Scientist: The target is a CopG-family ribbon-helix-helix protein from Megamonas, possibly just one domain of it.

Target: MSRLTIRFSESEDLKLSRLADESGITKSQYIRNLLNRTNFQPQHNNTDSTGLNENLSQIAESMNNVSIYLNNINSHLDKQNQLLDFLVKNSKISNSKIEMNFQLICQILMTKFTSEKVSQMIFKIKERLK

Starting minibinder: SDPEDQILEEKLAEDDEKIKKLPPSMAAQKEAFELMAALAVLIIKMSKRAAGSKTLDDAPDEDMEELIDLLVQGLRTYKKMREQAAAEAAA

The predicted pose of the binder on its target:
């Protein structure tokens, strides 16, 4: 079990506290739930119109919370590079965890574009992989 | 200077040398982590520039090219991780 310390702005802390209280859990548990939730199985639960809008709203909230987490990590990127080196040297980080994190980032990224734009990006990526 | 700072600096320099001696699969893992951090930075930058928009479709060409380059590098690094891990297991 590793520990991560994150600094939040006052407004970020208030939002996190509200979300955790609404769920009846601690702030730490809420953050852990968001991380695990974004690794969901690809299941289709929505309906054609009303369910789709609610699902998009839920996805948008999840993406915002992941962005807050990633932004906090990034603010110390140069100093955190040393921690990454330590983790690689002293822990057995599996390739499947790295694959999952990359897939998560790609999944988040693709939700920020229309399907037409995603198709264009995939085409350009395939051309460069040749 | 503070002795704790000196010890940390020595450990960081030592760790840098050890990274150069890491098995190729672990070096690729470090590359993948650094790449994911770069992707996160870029996504945050693009999201801030698109404030008020529902999509990033209109992102500047410079950001889109960097994004595609990072994604291509990510796929290559991921493939390298698998190949080097397989080679190390076979040795």

Every structure and binding outcome here is predicted, with no measurement behind it.

Take the binder replacements I to T at position 44, L to W at 67 and I to V at 68. I44 grazes target L70, L67 lies against target L109 and F113, and I68 against target K124 and R128. Beneficial, detrimental or neutral?

Colleague: Predicted to be severely detrimental, with no reliable placement on the target. Tryptophan may crowd its site, though any of the three could be responsible. The starting design remains our reference.

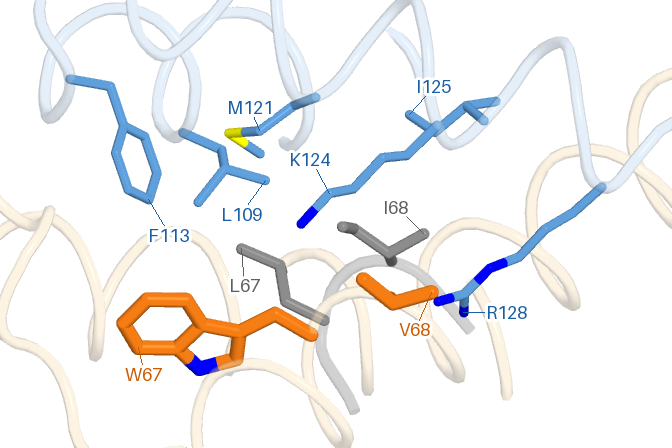
I to V at 68 and L to W at 67 near target L109, F113, K124 and R128, with old side chains gray, new ones orange and target residues blue. Throughout, dashed lines are the polar contacts of just the one model drawn; some don't hold up in repeat predictions, and the text doesn't count them.

Scientist: Do L to Q at 39, V to I at 72 and Y to F at 78 make a better binder? L39 touches target F102, V72 target I125 and R128, and Y78 target E99.

Colleague: No, a worse one by prediction. Those contacts persist and F78 adds target I98 and F102, but the binder moves and its R76 loses a hydrogen bond to target R128's backbone. Polar glutamine may suit the aromatic F102 poorly.

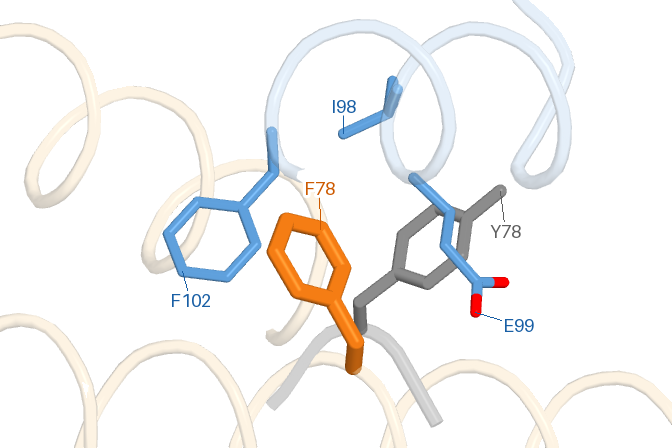
Y to F at 78, with target I98, E99 and F102.

Scientist: What does A to F at 40 do to affinity? A40 has no steady partner.

Colleague: Leaves it about the same in the model. F40 reaches target I105, but the binder resettles and its L39 leaves target F102, perhaps an even trade.

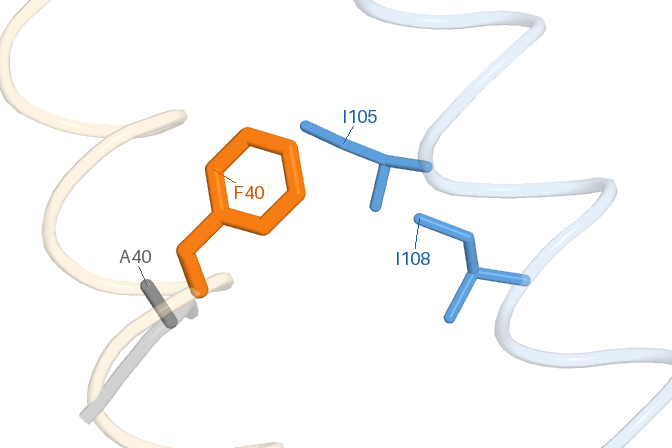
A to F at 40, with target I105 and I108.

Scientist: Does Y to H at 78, which rests against target E99, compromise binding?

Colleague: No, it's a predicted improvement and becomes the reference. In an adjusted pose, H78 touches target I98, E99 and F102. Phenylalanine reached those too, alongside other replacements, so histidine's appeal may be a compact, polar ring beside the acidic E99.

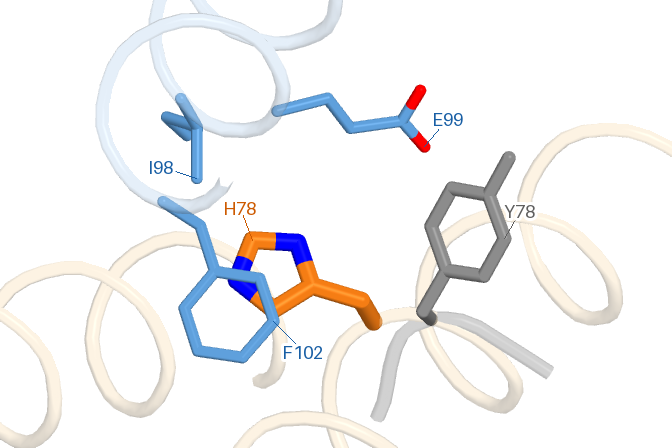
Y to H at 78, with target I98, E99 and F102.

Scientist: What affinity change is expected for Q to S at 29 with K to S at 30? Q29 hydrogen-bonds to target S91 and N95 and touches I98; K30 has no regular partner.

Colleague: None to speak of is expected, so the reference stands. The shorter S29 loses those bonds, while binder F33 gains target V88, possibly compensating.

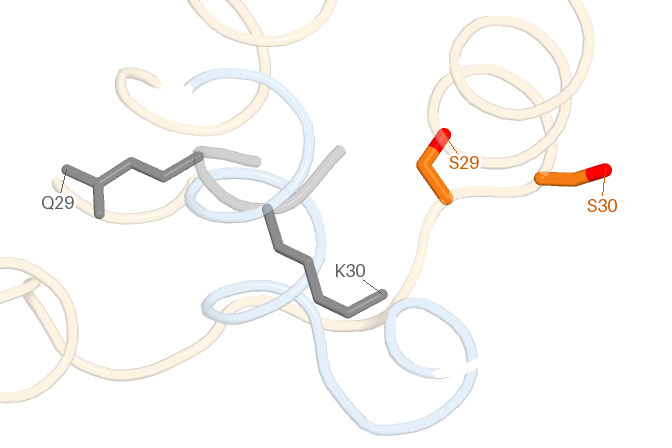
Q to S at 29 and K to S at 30, with no target residue nearby.

Scientist: What happens with E to Q at 10, which makes no lasting target contact?

Colleague: Predicted affinity holds steady. Q10 makes none either, so the lost charge apparently matters little.

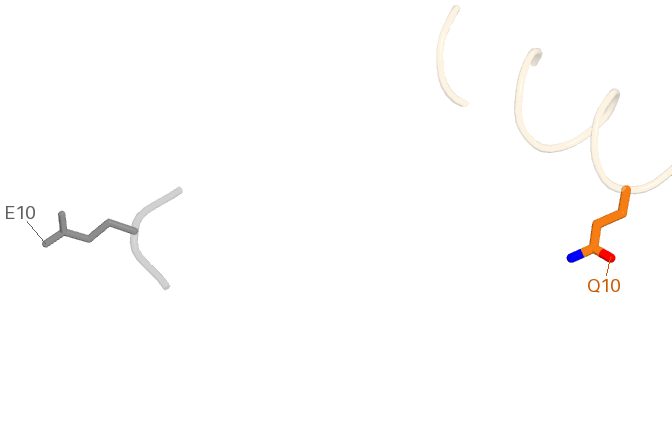
E to Q at 10, with no target residue nearby.

Scientist: How would you label A to S at 40, where alanine still lacks a partner?

Colleague: Neutral, as modelled, and we keep alanine. Serine only brushes target I105, whose nonpolar side chain offers its hydroxyl no hydrogen bond.

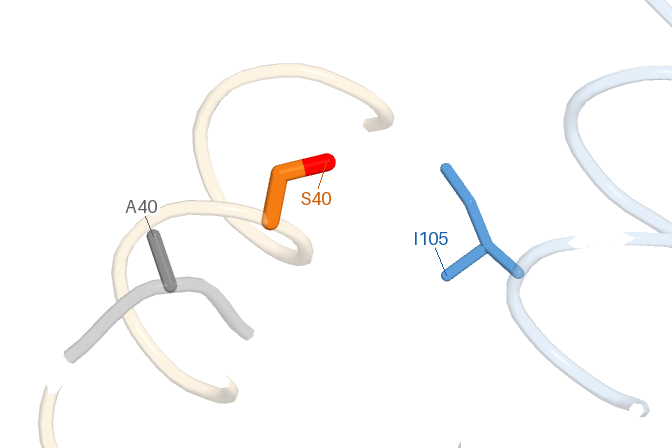
A to S at 40, with target I105.

Scientist: Do A to F at 32 and D to L at 69 improve the binder? A32 skims target I98, and D69 target R128.

Colleague: No, the variant is predicted far worse. F32 meets target I98 and F102, and L69 meets R128, but the binder shifts, separating its I68 from R128 and its H78 from I98. Added bulk may displace existing packing, and an acid near R128 is gone.

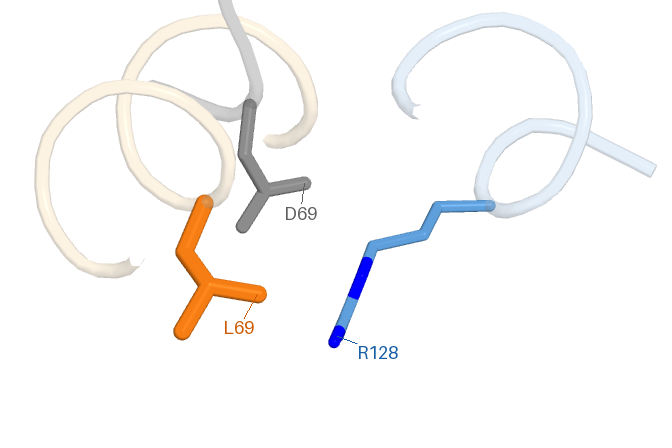
D to L at 69, with target R128.

Scientist: What does L to M at 75, beside target F102, do to affinity?

Colleague: Leaves it essentially unchanged in the prediction. Flexible methionine also reaches target I125 and L129, but extra contacts alone evidently guarantee nothing.

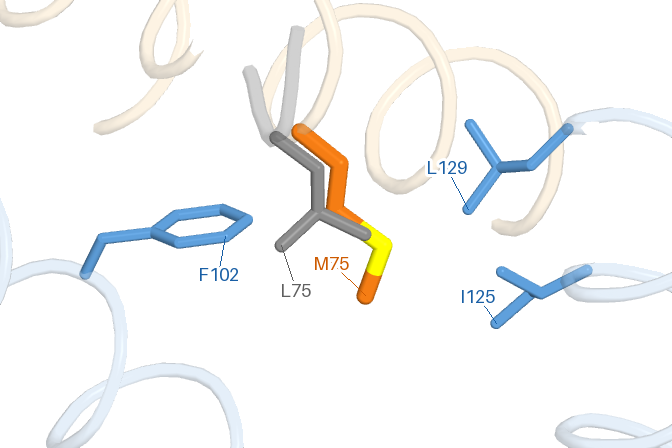
L to M at 75, with target F102, I125 and L129.

Scientist: Do E to L at 65 and R to Q at 82 compromise binding? E65 forms a salt bridge with target R128, and R82 with target E99.

Colleague: Yes, predicted binding suffers. Neither new residue holds a contact, and binder I68 slips off R128. Removing both charge pairs is the likely cause, though their shares are unknown.

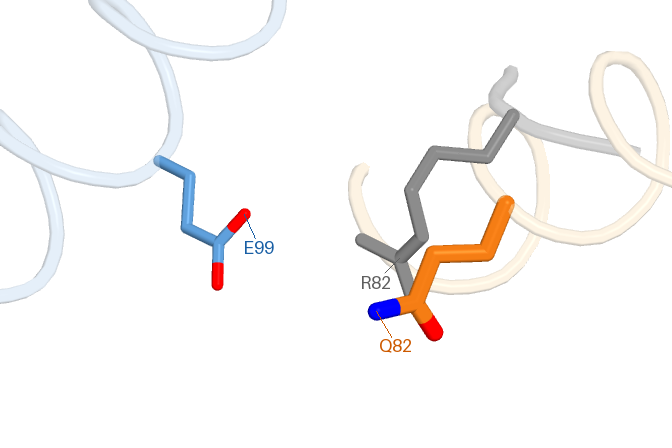
R to Q at 82, with target E99.

Scientist: What's expected for D to E at 15, L to F at 39 and L to E at 56? D15 grazes target L84 and L39 touches target F102. L56 nestles against target K112 and F113, with a backbone hydrogen bond to K112.

Colleague: A large predicted decrease, with no dependable bound arrangement. A charge against F113 is one suspect, and extra bulk at 39 another.

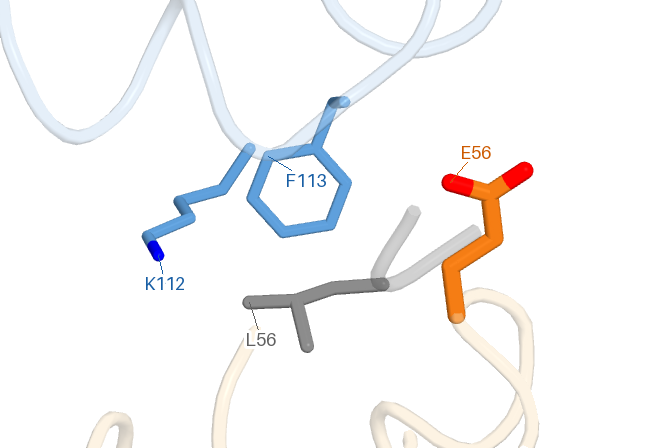
L to E at 56, with target K112 and F113.

Scientist: What happens with I to V at 44, currently without a steady partner?

Colleague: Computed affinity holds about level. The binder moves, but valine finds no partner either, so the missing methyl seems unimportant here.

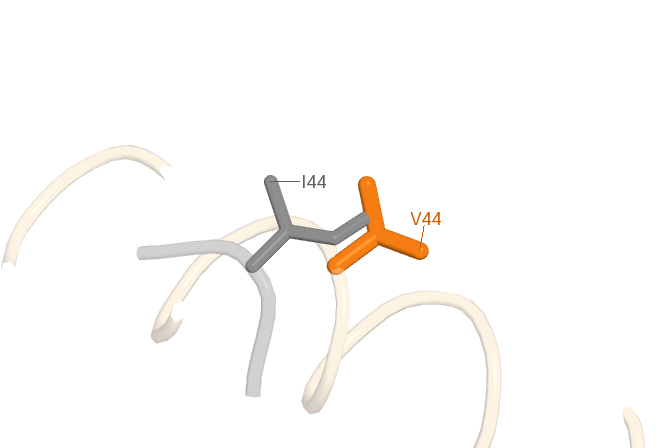
I to V at 44, with no target residue nearby.

Scientist: Which label fits D to V at 15 with L to I at 75? D15 just reaches target L84, and L75 meets target F102.

Colleague: Beneficial in the prediction, and both enter the reference. V15 sits against target L84, its backbone hydrogen-bonding to N81, while I75 adds target L129. Binder L8 and K11 also engage target N74. Valine plausibly suits a leucine neighbor better than aspartate does, but neither replacement is isolated.

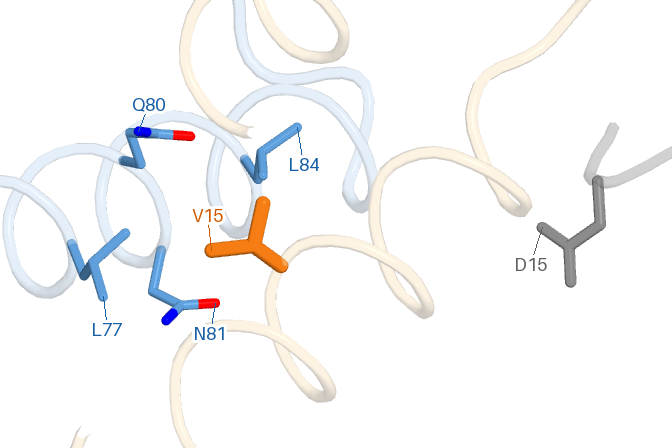
D to V at 15, with target L77, Q80, N81 and L84.

Scientist: Do I to L at 7, D to P at 57 and L to K at 71 make it better? I7 brushes target N74, D57 hydrogen-bonds to target T114, and L71 lies against target L109 and I125.

Colleague: No, worse in the model. L7 loses touch and proline forfeits the T114 bonds. K71 bonds to target Q103 but brings charge among C106, M110 and I125, which is probably costly.

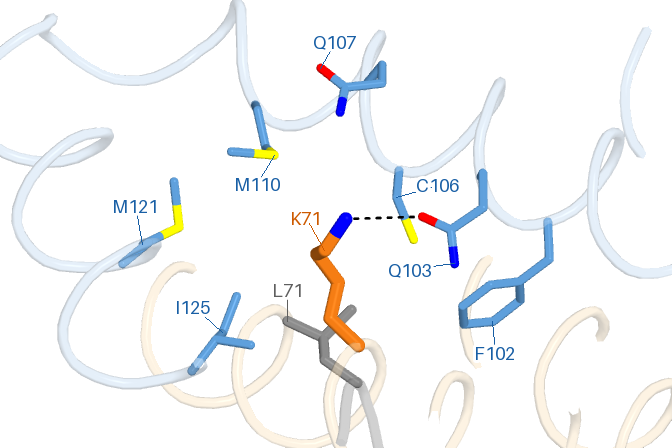
L to K at 71, with target Q103, C106, M110 and I125.

Scientist: What do E to D at 4, L to Y at 22 and R to E at 76 do? E4 touches target L70, L22 target L84, L87 and V88, and R76 touches target L129 and bonds to R128's backbone.

Colleague: They sharply reduce predicted affinity. D4 hardly reaches L70, Y22 loses V88, and E76 lacks the backbone bond, which glutamate's side chain cannot donate. These losses may add up.

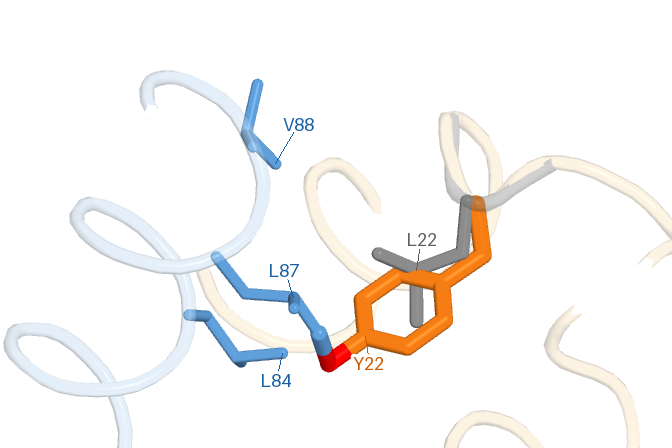
L to Y at 22, with target L84, L87 and V88.

Scientist: Do E to Q at 4, A to S at 40 and I to L at 68 compromise binding? E4 touches target L70, A40 now skims target I73, L77 and I105, and I68 meets target K124.

Colleague: No, they're a predicted improvement, and all join the reference. Q4 hydrogen-bonds to target N71 and the backbone of S67, and S40 to target Q80. L68 spreads across target M121, K124, I125 and R128. Glutamine's amide can donate hydrogen bonds, which may help.

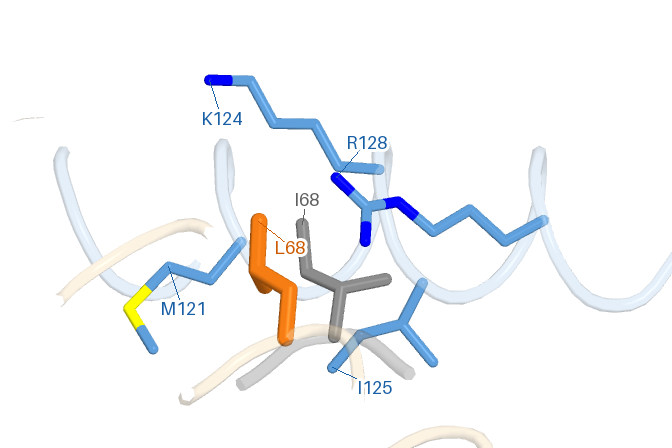
I to L at 68, with target M121, K124, I125 and R128.

Scientist: What's expected from the reversal, L to I at 68, given leucine's spread over that patch?

Colleague: No real predicted change, so leucine stays. Isoleucine keeps only target K124, suggesting the previous gain owes more to positions 4 and 40. Serine alone was neutral earlier, though without its bond to target Q80.

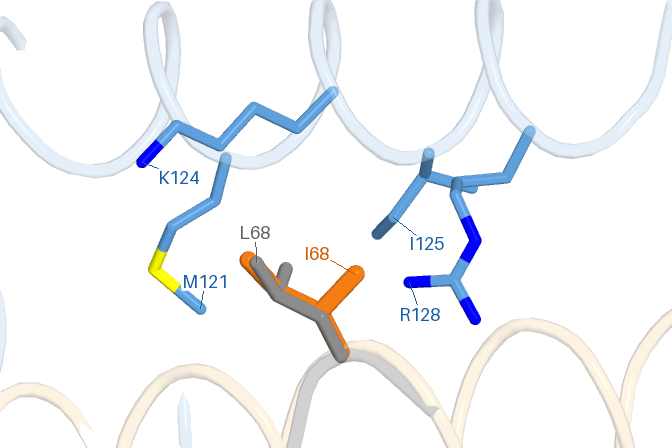
L to I at 68, with target M121, K124, I125 and R128.

Scientist: What happens with K to I at 18, S to I at 40 and I to Q at 75? K18 bonds to target N81 and pairs with D85, S40 bonds to target Q80, and I75 touches target F102 and L129.

Colleague: Predicted affinity falls. Q75 keeps its neighbors and I40 meets target I105, but I18 only grazes target K97, and binder Q4 moves to target I108 and T111. Losing polar anchors probably lets the first helix wander.

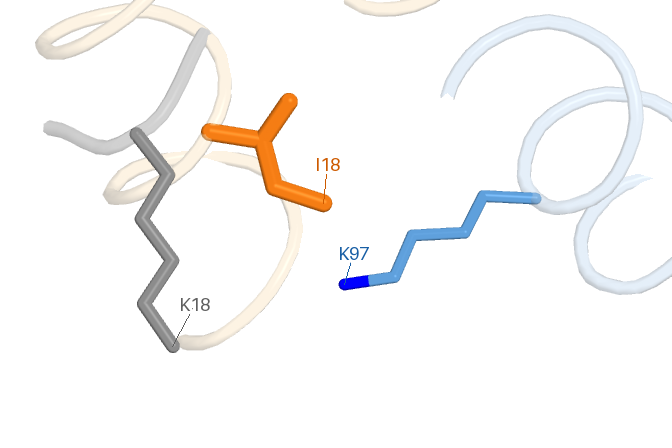
K to I at 18, with target K97.

Scientist: How would you label E to D at 65, which pairs with target R128?

Colleague: Predicted neutral, leaving the reference unchanged. Aspartate keeps the salt bridge and adds a backbone hydrogen bond to R128, so charge seems to matter more than length.

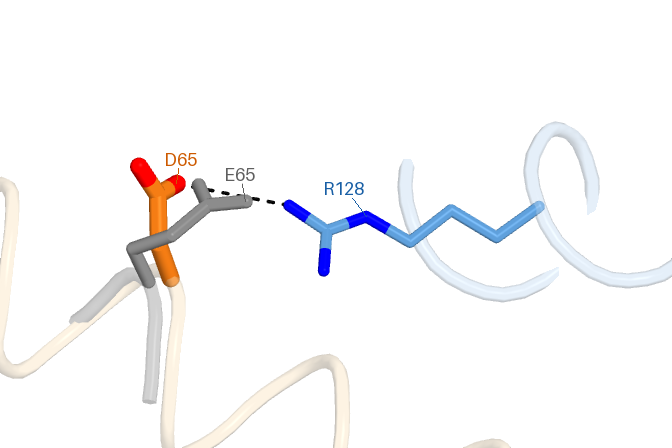
E to D at 65, with target R128.

Scientist: Which design is best overall?

Colleague: The one carrying Q4, V15, S40, L68, I75 and H78. It is predicted to bind far better than the start, with a confidently modelled interface.

Final binder: SDPQDQILEEKLAEVDEKIKKLPPSMAAQKEAFELMAALSVLIIKMSKRAAGSKTLDDAPDEDMEELLDLLVQGIRTHKKMREQAAAEAAA

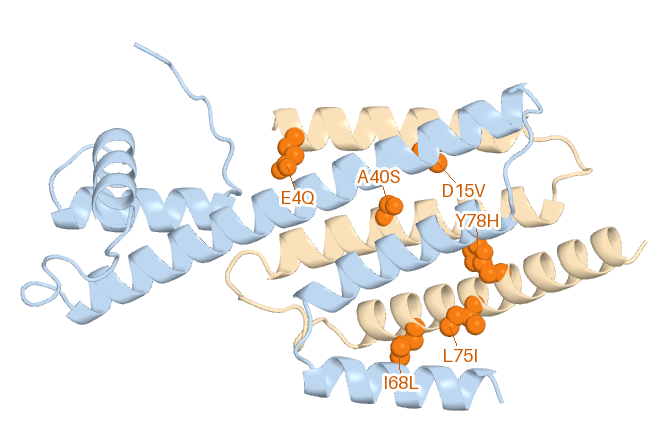
The final complex, with the target pale blue, the binder pale orange and side chains differing from the start as orange spheres.

Scientist: What does this target want from a binder?

Colleague: The predictions favor moderately sized nonpolar side chains on its hydrophobic patches: binder V15 and L22 at target L84, binder L39 and I75 at target F102, and binder L56, L67 and L71 around target L109 and F113. Binder H78 suits the mixed surface at target I98, E99 and F102.

Around that packing, they favor hydrogen bonds from binder Q4, S40, D57 and R76, an acid at 65 facing target R128, and binder K18 and R82 facing target D85 and E99. Position 68 accepts leucine or isoleucine.

They argue against charges in the hydrophobic patches, large aromatics at 22, 32 or 67, and removing polar anchors. Those warnings come from combined replacements, so each position's part remains uncertain.